Q: The target is a DUF2508 domain-containing protein from Bacillota: MPKNKRSEKVRRAELSRYACEIGTIRENLSEAYSQFNSTSDPDALDACIFEISALRSRYNTALKHYRDRFY

The starting nanobody, numbered sequentially along its chain, is: QVQLVESGGGMVQPGGSLRLSCAASGFTISDSNMSWVRRAPGKGPEWVSTIKKKDGNKYYADSVKGRFTISRDNAKNTLYLQMNSLKPEDTALYYCARIDWDSEYYILYQHWGQGTQVTVSS

Structure prediction before any mutation:
């Protein structure tokens, strides 16, 4: 199975890379949101709101790119 | 469909007061962390105030502390920002924002209104 095995290995590696990226963004969102909920520091609240907004943009882009490649 | 509609902006003289409203639909504001963010001409966005869901604790940027008050009316599903002792530096487009993260389903609920303009000038 020379050609199909190589093609499937490349596809599996690409899927793994996208899944890793999405998973990292989800962890960062969870951490930023947890800090937003727990902090009383105004500077931390300011930082968290804009960090979450940046992560949202990255998350939506990563999800869209995954859909476009594999669906 | 989630909507946030800000209103109550306008032109005022320094030292004046305004009350901003943010009418929410499609979700319950008391179940969300609700914030006010402003953007002055030619500047990036600046966080102003947050009222947290559960306990309703209120937080303010140092630049507005003591002059602005965030509140909500759960029966009207409406967020407020009372702005007193207004300064020219408060001139900005004011947005209300909802931010919630559902870690079980990996859903971010981030919604912004279109903003309401506040202009403080002589």
């Amino acid at each position: 199975m020379p050609k199909n095995k190589r093609s499937e290995k490349v596809r599996r590696a690409e899927l793994s890379r996208y899944a890793c990226e999405i998973g990292t963004i989800r962890e960062n969102l969870s951490e930023a949101y947890s800090q937003f909920n727990s902090t009383s520091d105004p500077d931390a609240l300011d930082a968290c709101i804009f960090e979450i907004s940046a992560l949202r943009s990255r998350y939506n882009t990563a999800l869209k790119h995954y859909r476009d490649r594999f669906y | 469909q989630v909507q946030l509609v800000e209103s109550g902006g306008g032109m005022v003289q320094p030292g004046g007061s305004l009350r901003l409203s943010c009418a929410a639909s499609g979700f319950t504001i008391s179940d969300s962390n609700m914030s006010w963010v402003r953007r002055a001409p030619g500047k990036g966005p600046e966080w102003v105030s947050t009222i947290k869901k559960k306990d309703g604790n209120k937080y303010y940027a140092d630049s507005v502390k003591g002059r602005f008050t965030i509140s909500r009316d759960n029966a009207k599903n409406t967020l407020y920002l009372q702005m007193n002792s207004l300064k020219p530096e408060d001139t900005a487009l004011y947005y209300c924002a909802r931010i919630d993260w559902d870690s079980e389903y990996y859903i971010l609920y981030q919604h912004w209104g279109q903003g309401t303009q506040v202009t403080v000038s002589s």

A: All structures and effects on binding here are computational predictions rather than measurements.

Q: The first trial is Q110T, in the binder's CDR3. What is the predicted effect on binding?

A: None. Q110 lies against target S53 and R56 and hydrogen-bonds to both, while threonine keeps only the packing on R56. Those bonds seem dispensable. The starting design remains the incumbent, the best so far.

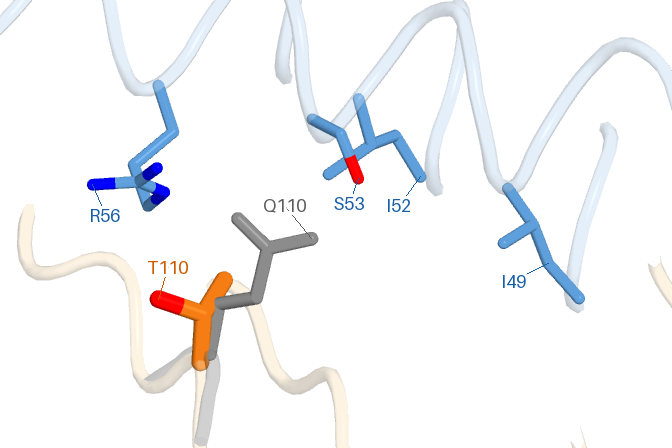
Q110T near target I49, I52, S53 and R56, with the old side chain gray, the new one orange and target residues blue. Only one of the repeated predictions is pictured each time, with dashes for its possible hydrogen bonds; some don't hold up in repeat predictions, and the text doesn't count them.

Q: Briefly, what about binder Y59E in CDR2 with D100G in CDR3?

A: They severely impair predicted binding. Binder Y59 rests on target S40 and L45, and D100 hydrogen-bonds to target Y33. The variant cannot be placed reliably, and this trial cannot separate the two replacements.

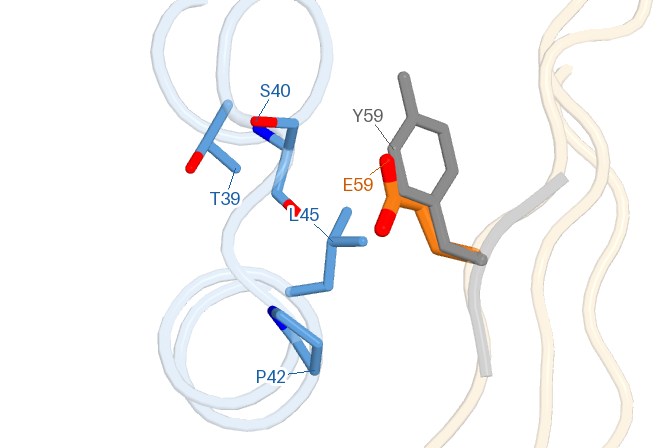
Y59E overlaid on the earlier pose, near target S40, P42 and L45.

Q: Is D100L an improvement over the incumbent?

A: No, it is a predicted step backward. Leucine finds no stable contact, and target Y33 loses its hydrogen bonds to both binder D100 and K53.

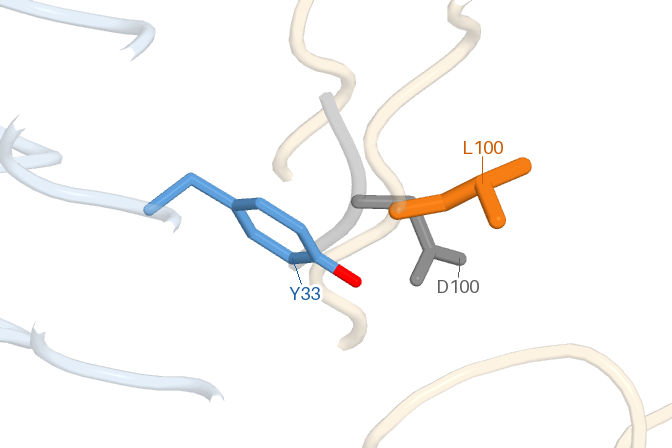
D100L beside target Y33.

Q: Would N33W in CDR1 with L108F in CDR3 make the binder better?

A: Probably not; it looks far worse. Binder N33 touches target F36 and hydrogen-bonds to N37, while L108 meets target I52 and R56. Both replacements add bulk, but without a dependable pose, crowding is only a guess.

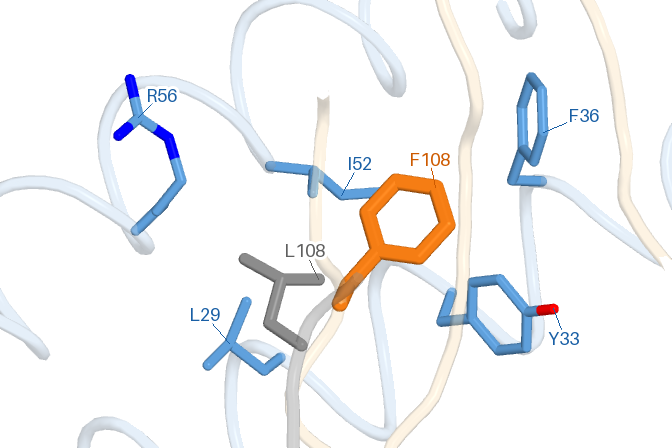
L108F overlaid on the earlier pose, near target Y33, I52 and R56.

Q: Should L108F alone be avoided?

A: Yes, predicted binding drops. The ring leaves target I52, reaches R26, L29, S30 and Y33, and stays on R56, where the backbone adds a hydrogen bond. However, binder K53 and D100 lose their bonds to target Y33, so the broader contact may come at its neighbours' expense.

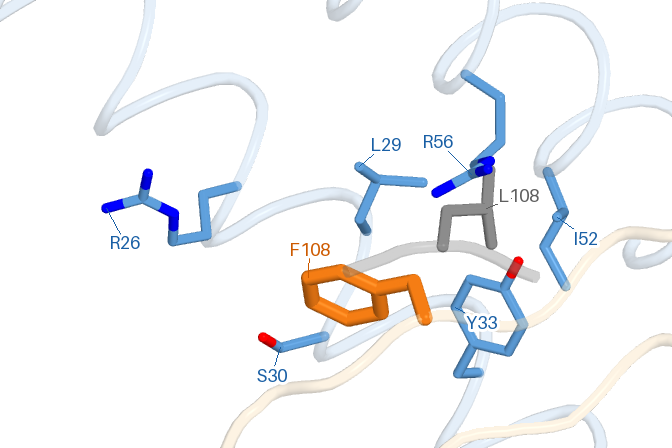
L108F among target R26, L29, S30, Y33, I52 and R56.

Q: What is the expected consequence of K53P in CDR2 with Y106M in CDR3?

A: A decline. Proline loses the lysine's hydrogen bond to target Y33 and only grazes N37. Methionine still meets target R26, but the backbone bond to target Y59 disappears. Binder D100 and W101 lose contacts too, and either replacement could be responsible.

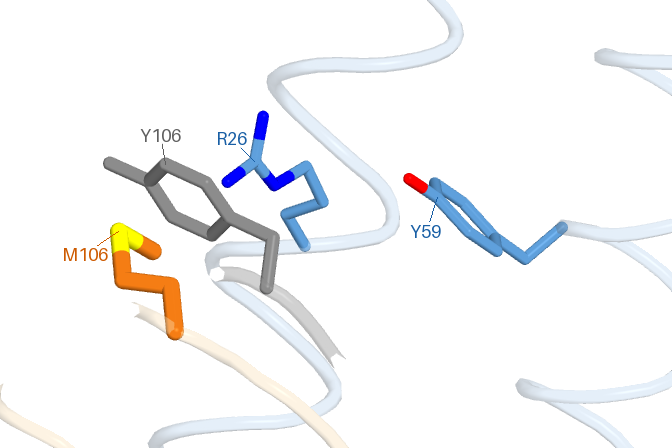
Y106M beside target R26 and Y59.

Q: Briefly, L108A and binding?

A: It impairs predicted binding. Alanine keeps target R56, gaining a backbone hydrogen bond there, but loses I52. Binder D100 also lets go of target Y33, and W101 of target S30 and Y59, suggesting an effect across the loop.

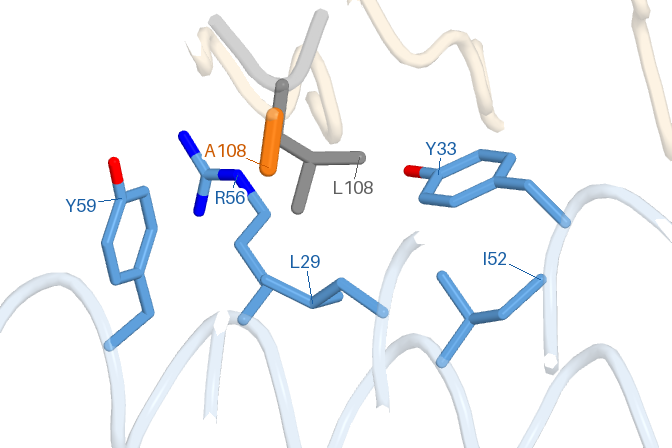
L108A near target Y33, I52 and R56.

Q: Does binder Y59R improve on the incumbent?

A: No, it is modelled as a step backward, with no trustworthy pose. Perhaps the patch at target S40 and L45 suits an aromatic ring better than a charged side chain.

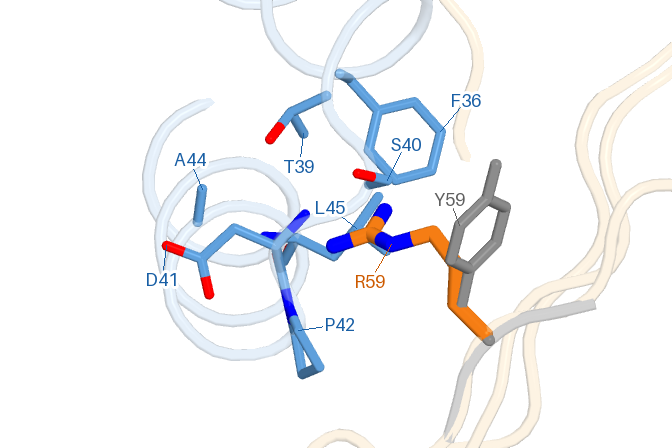
Y59R overlaid on the earlier pose, near target S40, P42 and L45.

Q: Would D100G alone make the binder better?

A: Probably, yes, and it becomes the incumbent. Glycine only brushes target Y33, and binder K53 and W101 shed some contacts. In exchange, binder I99 reaches target F36, and the backbones of Y105 and Y106 hydrogen-bond to target R26. Since leucine fares worse here, glycine's smallness or flexibility may let the loop resettle. This also points to Y59E as the problem in the earlier pair.

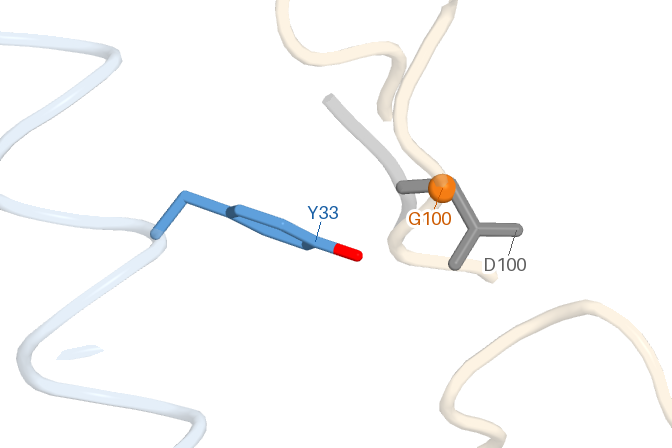
D100G beside target Y33.

Q: Should L108A with Q110V be avoided?

A: No, the pair boosts predicted binding and is carried forward. In the incumbent, L108 contacts target L29, Y33, I52 and R56; alanine keeps the first two, and binder I107 picks up R56. Valine trades glutamine's hydrogen bonds to the target backbone for packing across I49, I52 and S53, a plausible fit for that largely hydrophobic patch. Neither replacement is tested alone alongside G100, so neither gets sole credit.

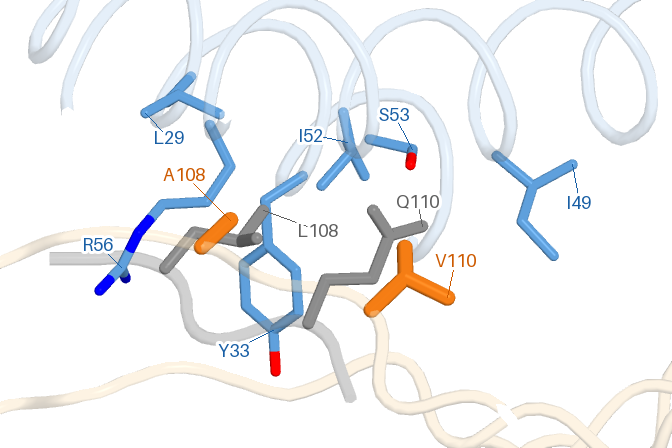
L108A and Q110V among target L29, Y33, I49, I52, S53 and R56.

Q: What is the predicted consequence of binder N33Y with K52H in CDR2?

A: A steep decline, with no reliable placement. Binder N33 hydrogen-bonds to target N37, and K52 to the backbone of target F36, N37 and T39. Rings may be unable to reproduce this polar network, though the individual effects are unknown.

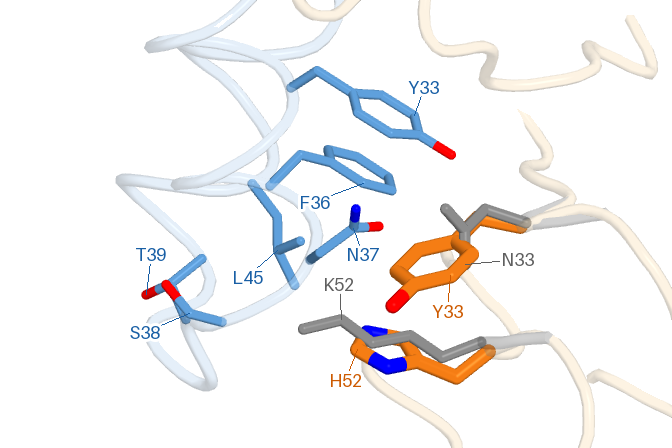
K52H and N33Y overlaid on the earlier pose, near target F36, N37 and T39.

Q: Briefly, what does I107V in CDR3 do to binding?

A: It has no predicted effect. The shorter side chain keeps target L29 and Y59 and exchanges R56 for R26, apparently an even trade. The incumbent keeps I107.

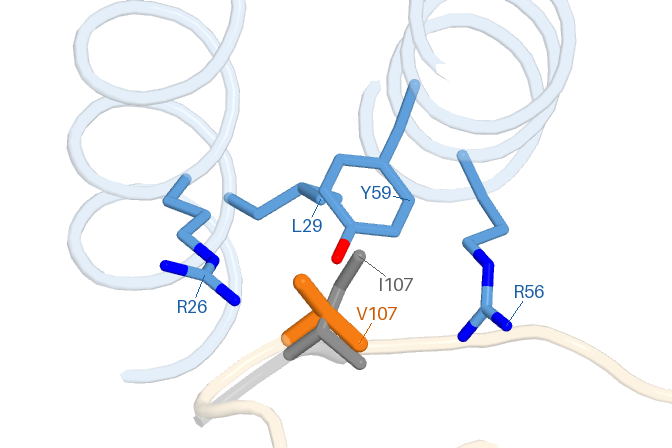
I107V among target R26, L29, R56 and Y59.

Q: Is Y109T, also in CDR3, an improvement over the incumbent?

A: Yes, a predicted improvement, and it is kept. Tyrosine simply leans on target R56, whereas threonine also hydrogen-bonds to it. Binder D102 gains a salt bridge to that arginine, Y105 reaches target L63, and Y106 gains a backbone bond to target R26. The smaller polar residue may make room for partners around R56.

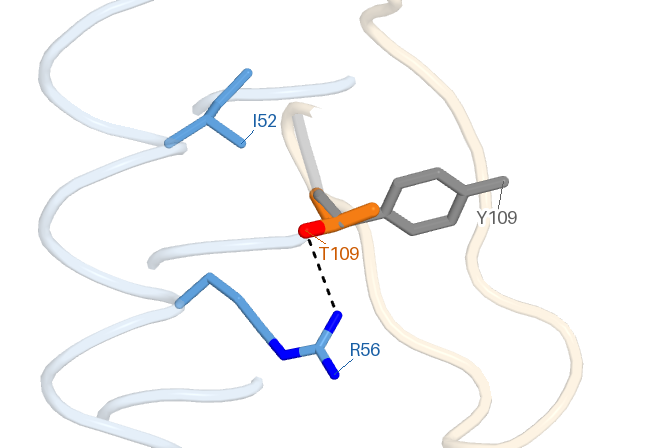
Y109T beside target I52 and R56.

Q: Would Y106L with V110D make the binder better?

A: Probably not; it looks much worse, and its pose is uncertain. In the incumbent, Y106 bonds to target R26 through its backbone, while V110 covers target I49, I52 and S53. Burying a charge beside two isoleucines is a plausible cost, but Y106L may contribute.

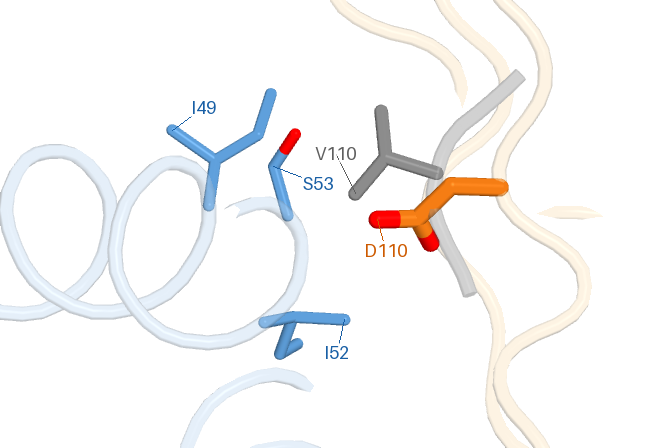
V110D overlaid on the earlier pose, near target I49, I52 and S53.

Q: Should binder Y59T be avoided?

A: Not necessarily; it is predicted to be neutral, and is not kept. Threonine retains target L45 and swaps S40 for P42. Binder N57 now hydrogen-bonds to target S40, and W47 adds contacts with target D46 and I49, perhaps offsetting the missing ring.

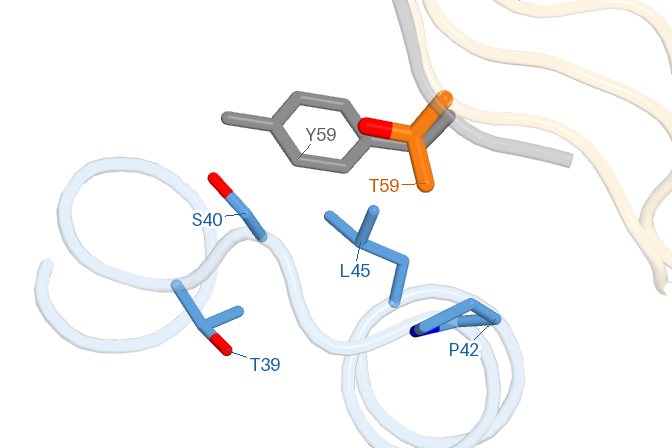
Y59T near target S40, P42 and L45.

Q: What is the expected result of I107Y?

A: Decline. Tyrosine keeps target L29, R56 and Y59 and adds a hydrogen bond to R56, but loses R26. Binder Y105 also comes off target L63, so the ring may be too bulky for the loop's arrangement.

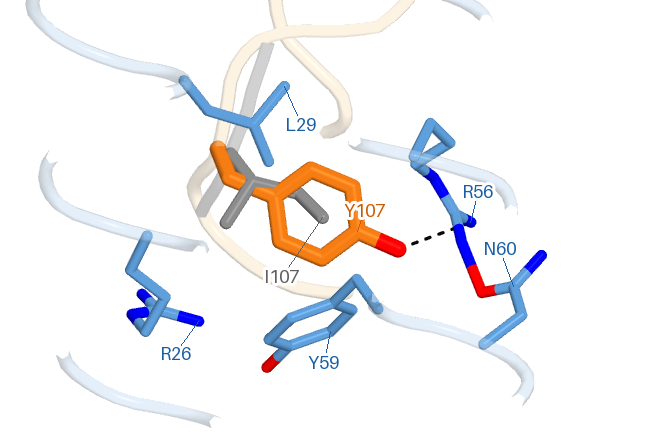
I107Y among target R26, L29, R56 and Y59.

Q: Briefly, K53N and binding?

A: No effect is predicted, and the incumbent stands. By now binder K53 only skims target Y33 and N37, and asparagine makes no lasting contact, so there seems little to lose.

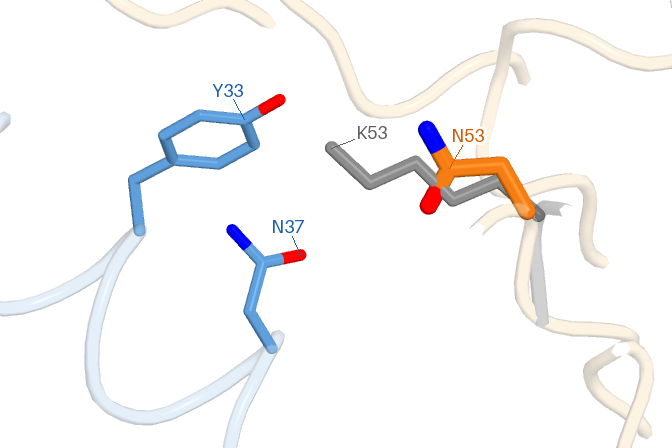
K53N near target Y33 and N37.

Q: Does binder T50F, in CDR2, improve on the incumbent?

A: No, it is a large predicted step backward. Threonine touches target F36, and phenylalanine adds L45 and I49. Yet binder N33 and K52 lose their hydrogen bonds to target N37, and W47 loses target L45. The ring probably displaces these neighbours.

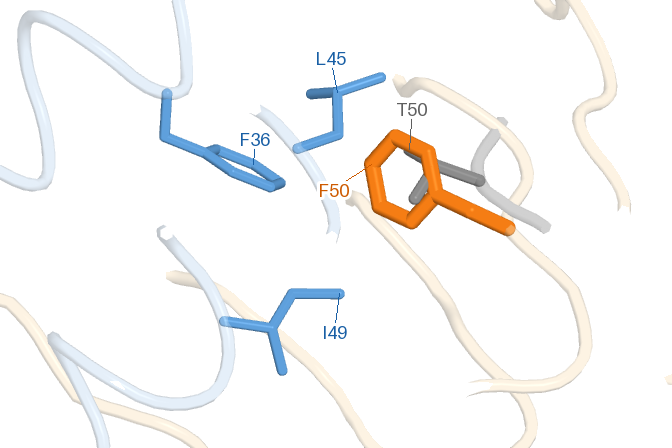
T50F against target F36, L45 and I49.

Q: Would K52Q with I107V make the binder better?

A: Probably not; it looks unchanged, so neither is kept. Glutamine holds the bond to the backbone of target T39 but loses those to F36 and N37, while valine meets the same target residues as isoleucine. The full lysine network appears unnecessary, at least in this pair.

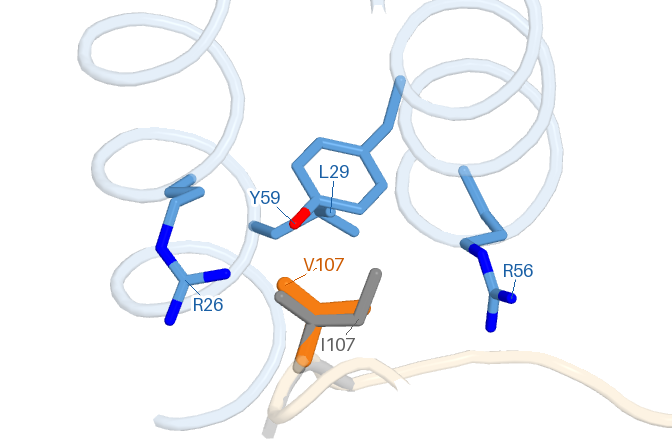
I107V among target R26, L29, R56 and Y59.

Q: Which design is best overall?

A: The one carrying D100G, L108A, Y109T and Q110V. It has a confidently modelled interface and is predicted to bind far better than the start: QVQLVESGGGMVQPGGSLRLSCAASGFTISDSNMSWVRRAPGKGPEWVSTIKKKDGNKYYADSVKGRFTISRDNAKNTLYLQMNSLKPEDTALYYCARIGWDSEYYIATVHWGQGTQVTVSS

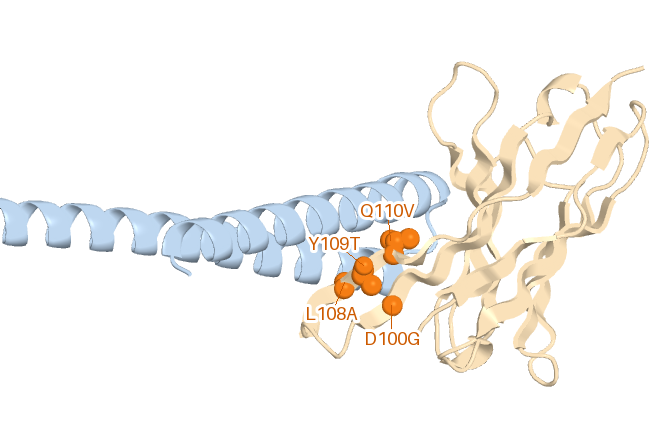
The final complex, with the target pale blue, the binder pale orange and side chains that differ from the start as orange spheres.

Q: What does this target want from a binder?

A: The predictions favor compact residues at several CDR3 positions: glycine at 100, isoleucine or valine at 107 against target L29 and Y59, and A108 together with V110, facing target Y33 and the I49 and I52 patch respectively. They also favor polar partners for target R56, supplied by binder T109 and D102.

Elsewhere, framework V37 and P45 cover target F50, W47 covers target P42, L45 and D46, and W112 meets target I49 and S53, though none of these is varied. The predictions support keeping the small binder T50 beside target F36, hydrogen-bond donors at binder 33 and 52, and an uncharged tyrosine or threonine at binder 59.

They disfavor aromatic rings at binder 50, 107 and 108, leucine at 100, and charge at 59 and possibly 110. Extra contacts from one large side chain tend not to pay when its neighbours lose theirs.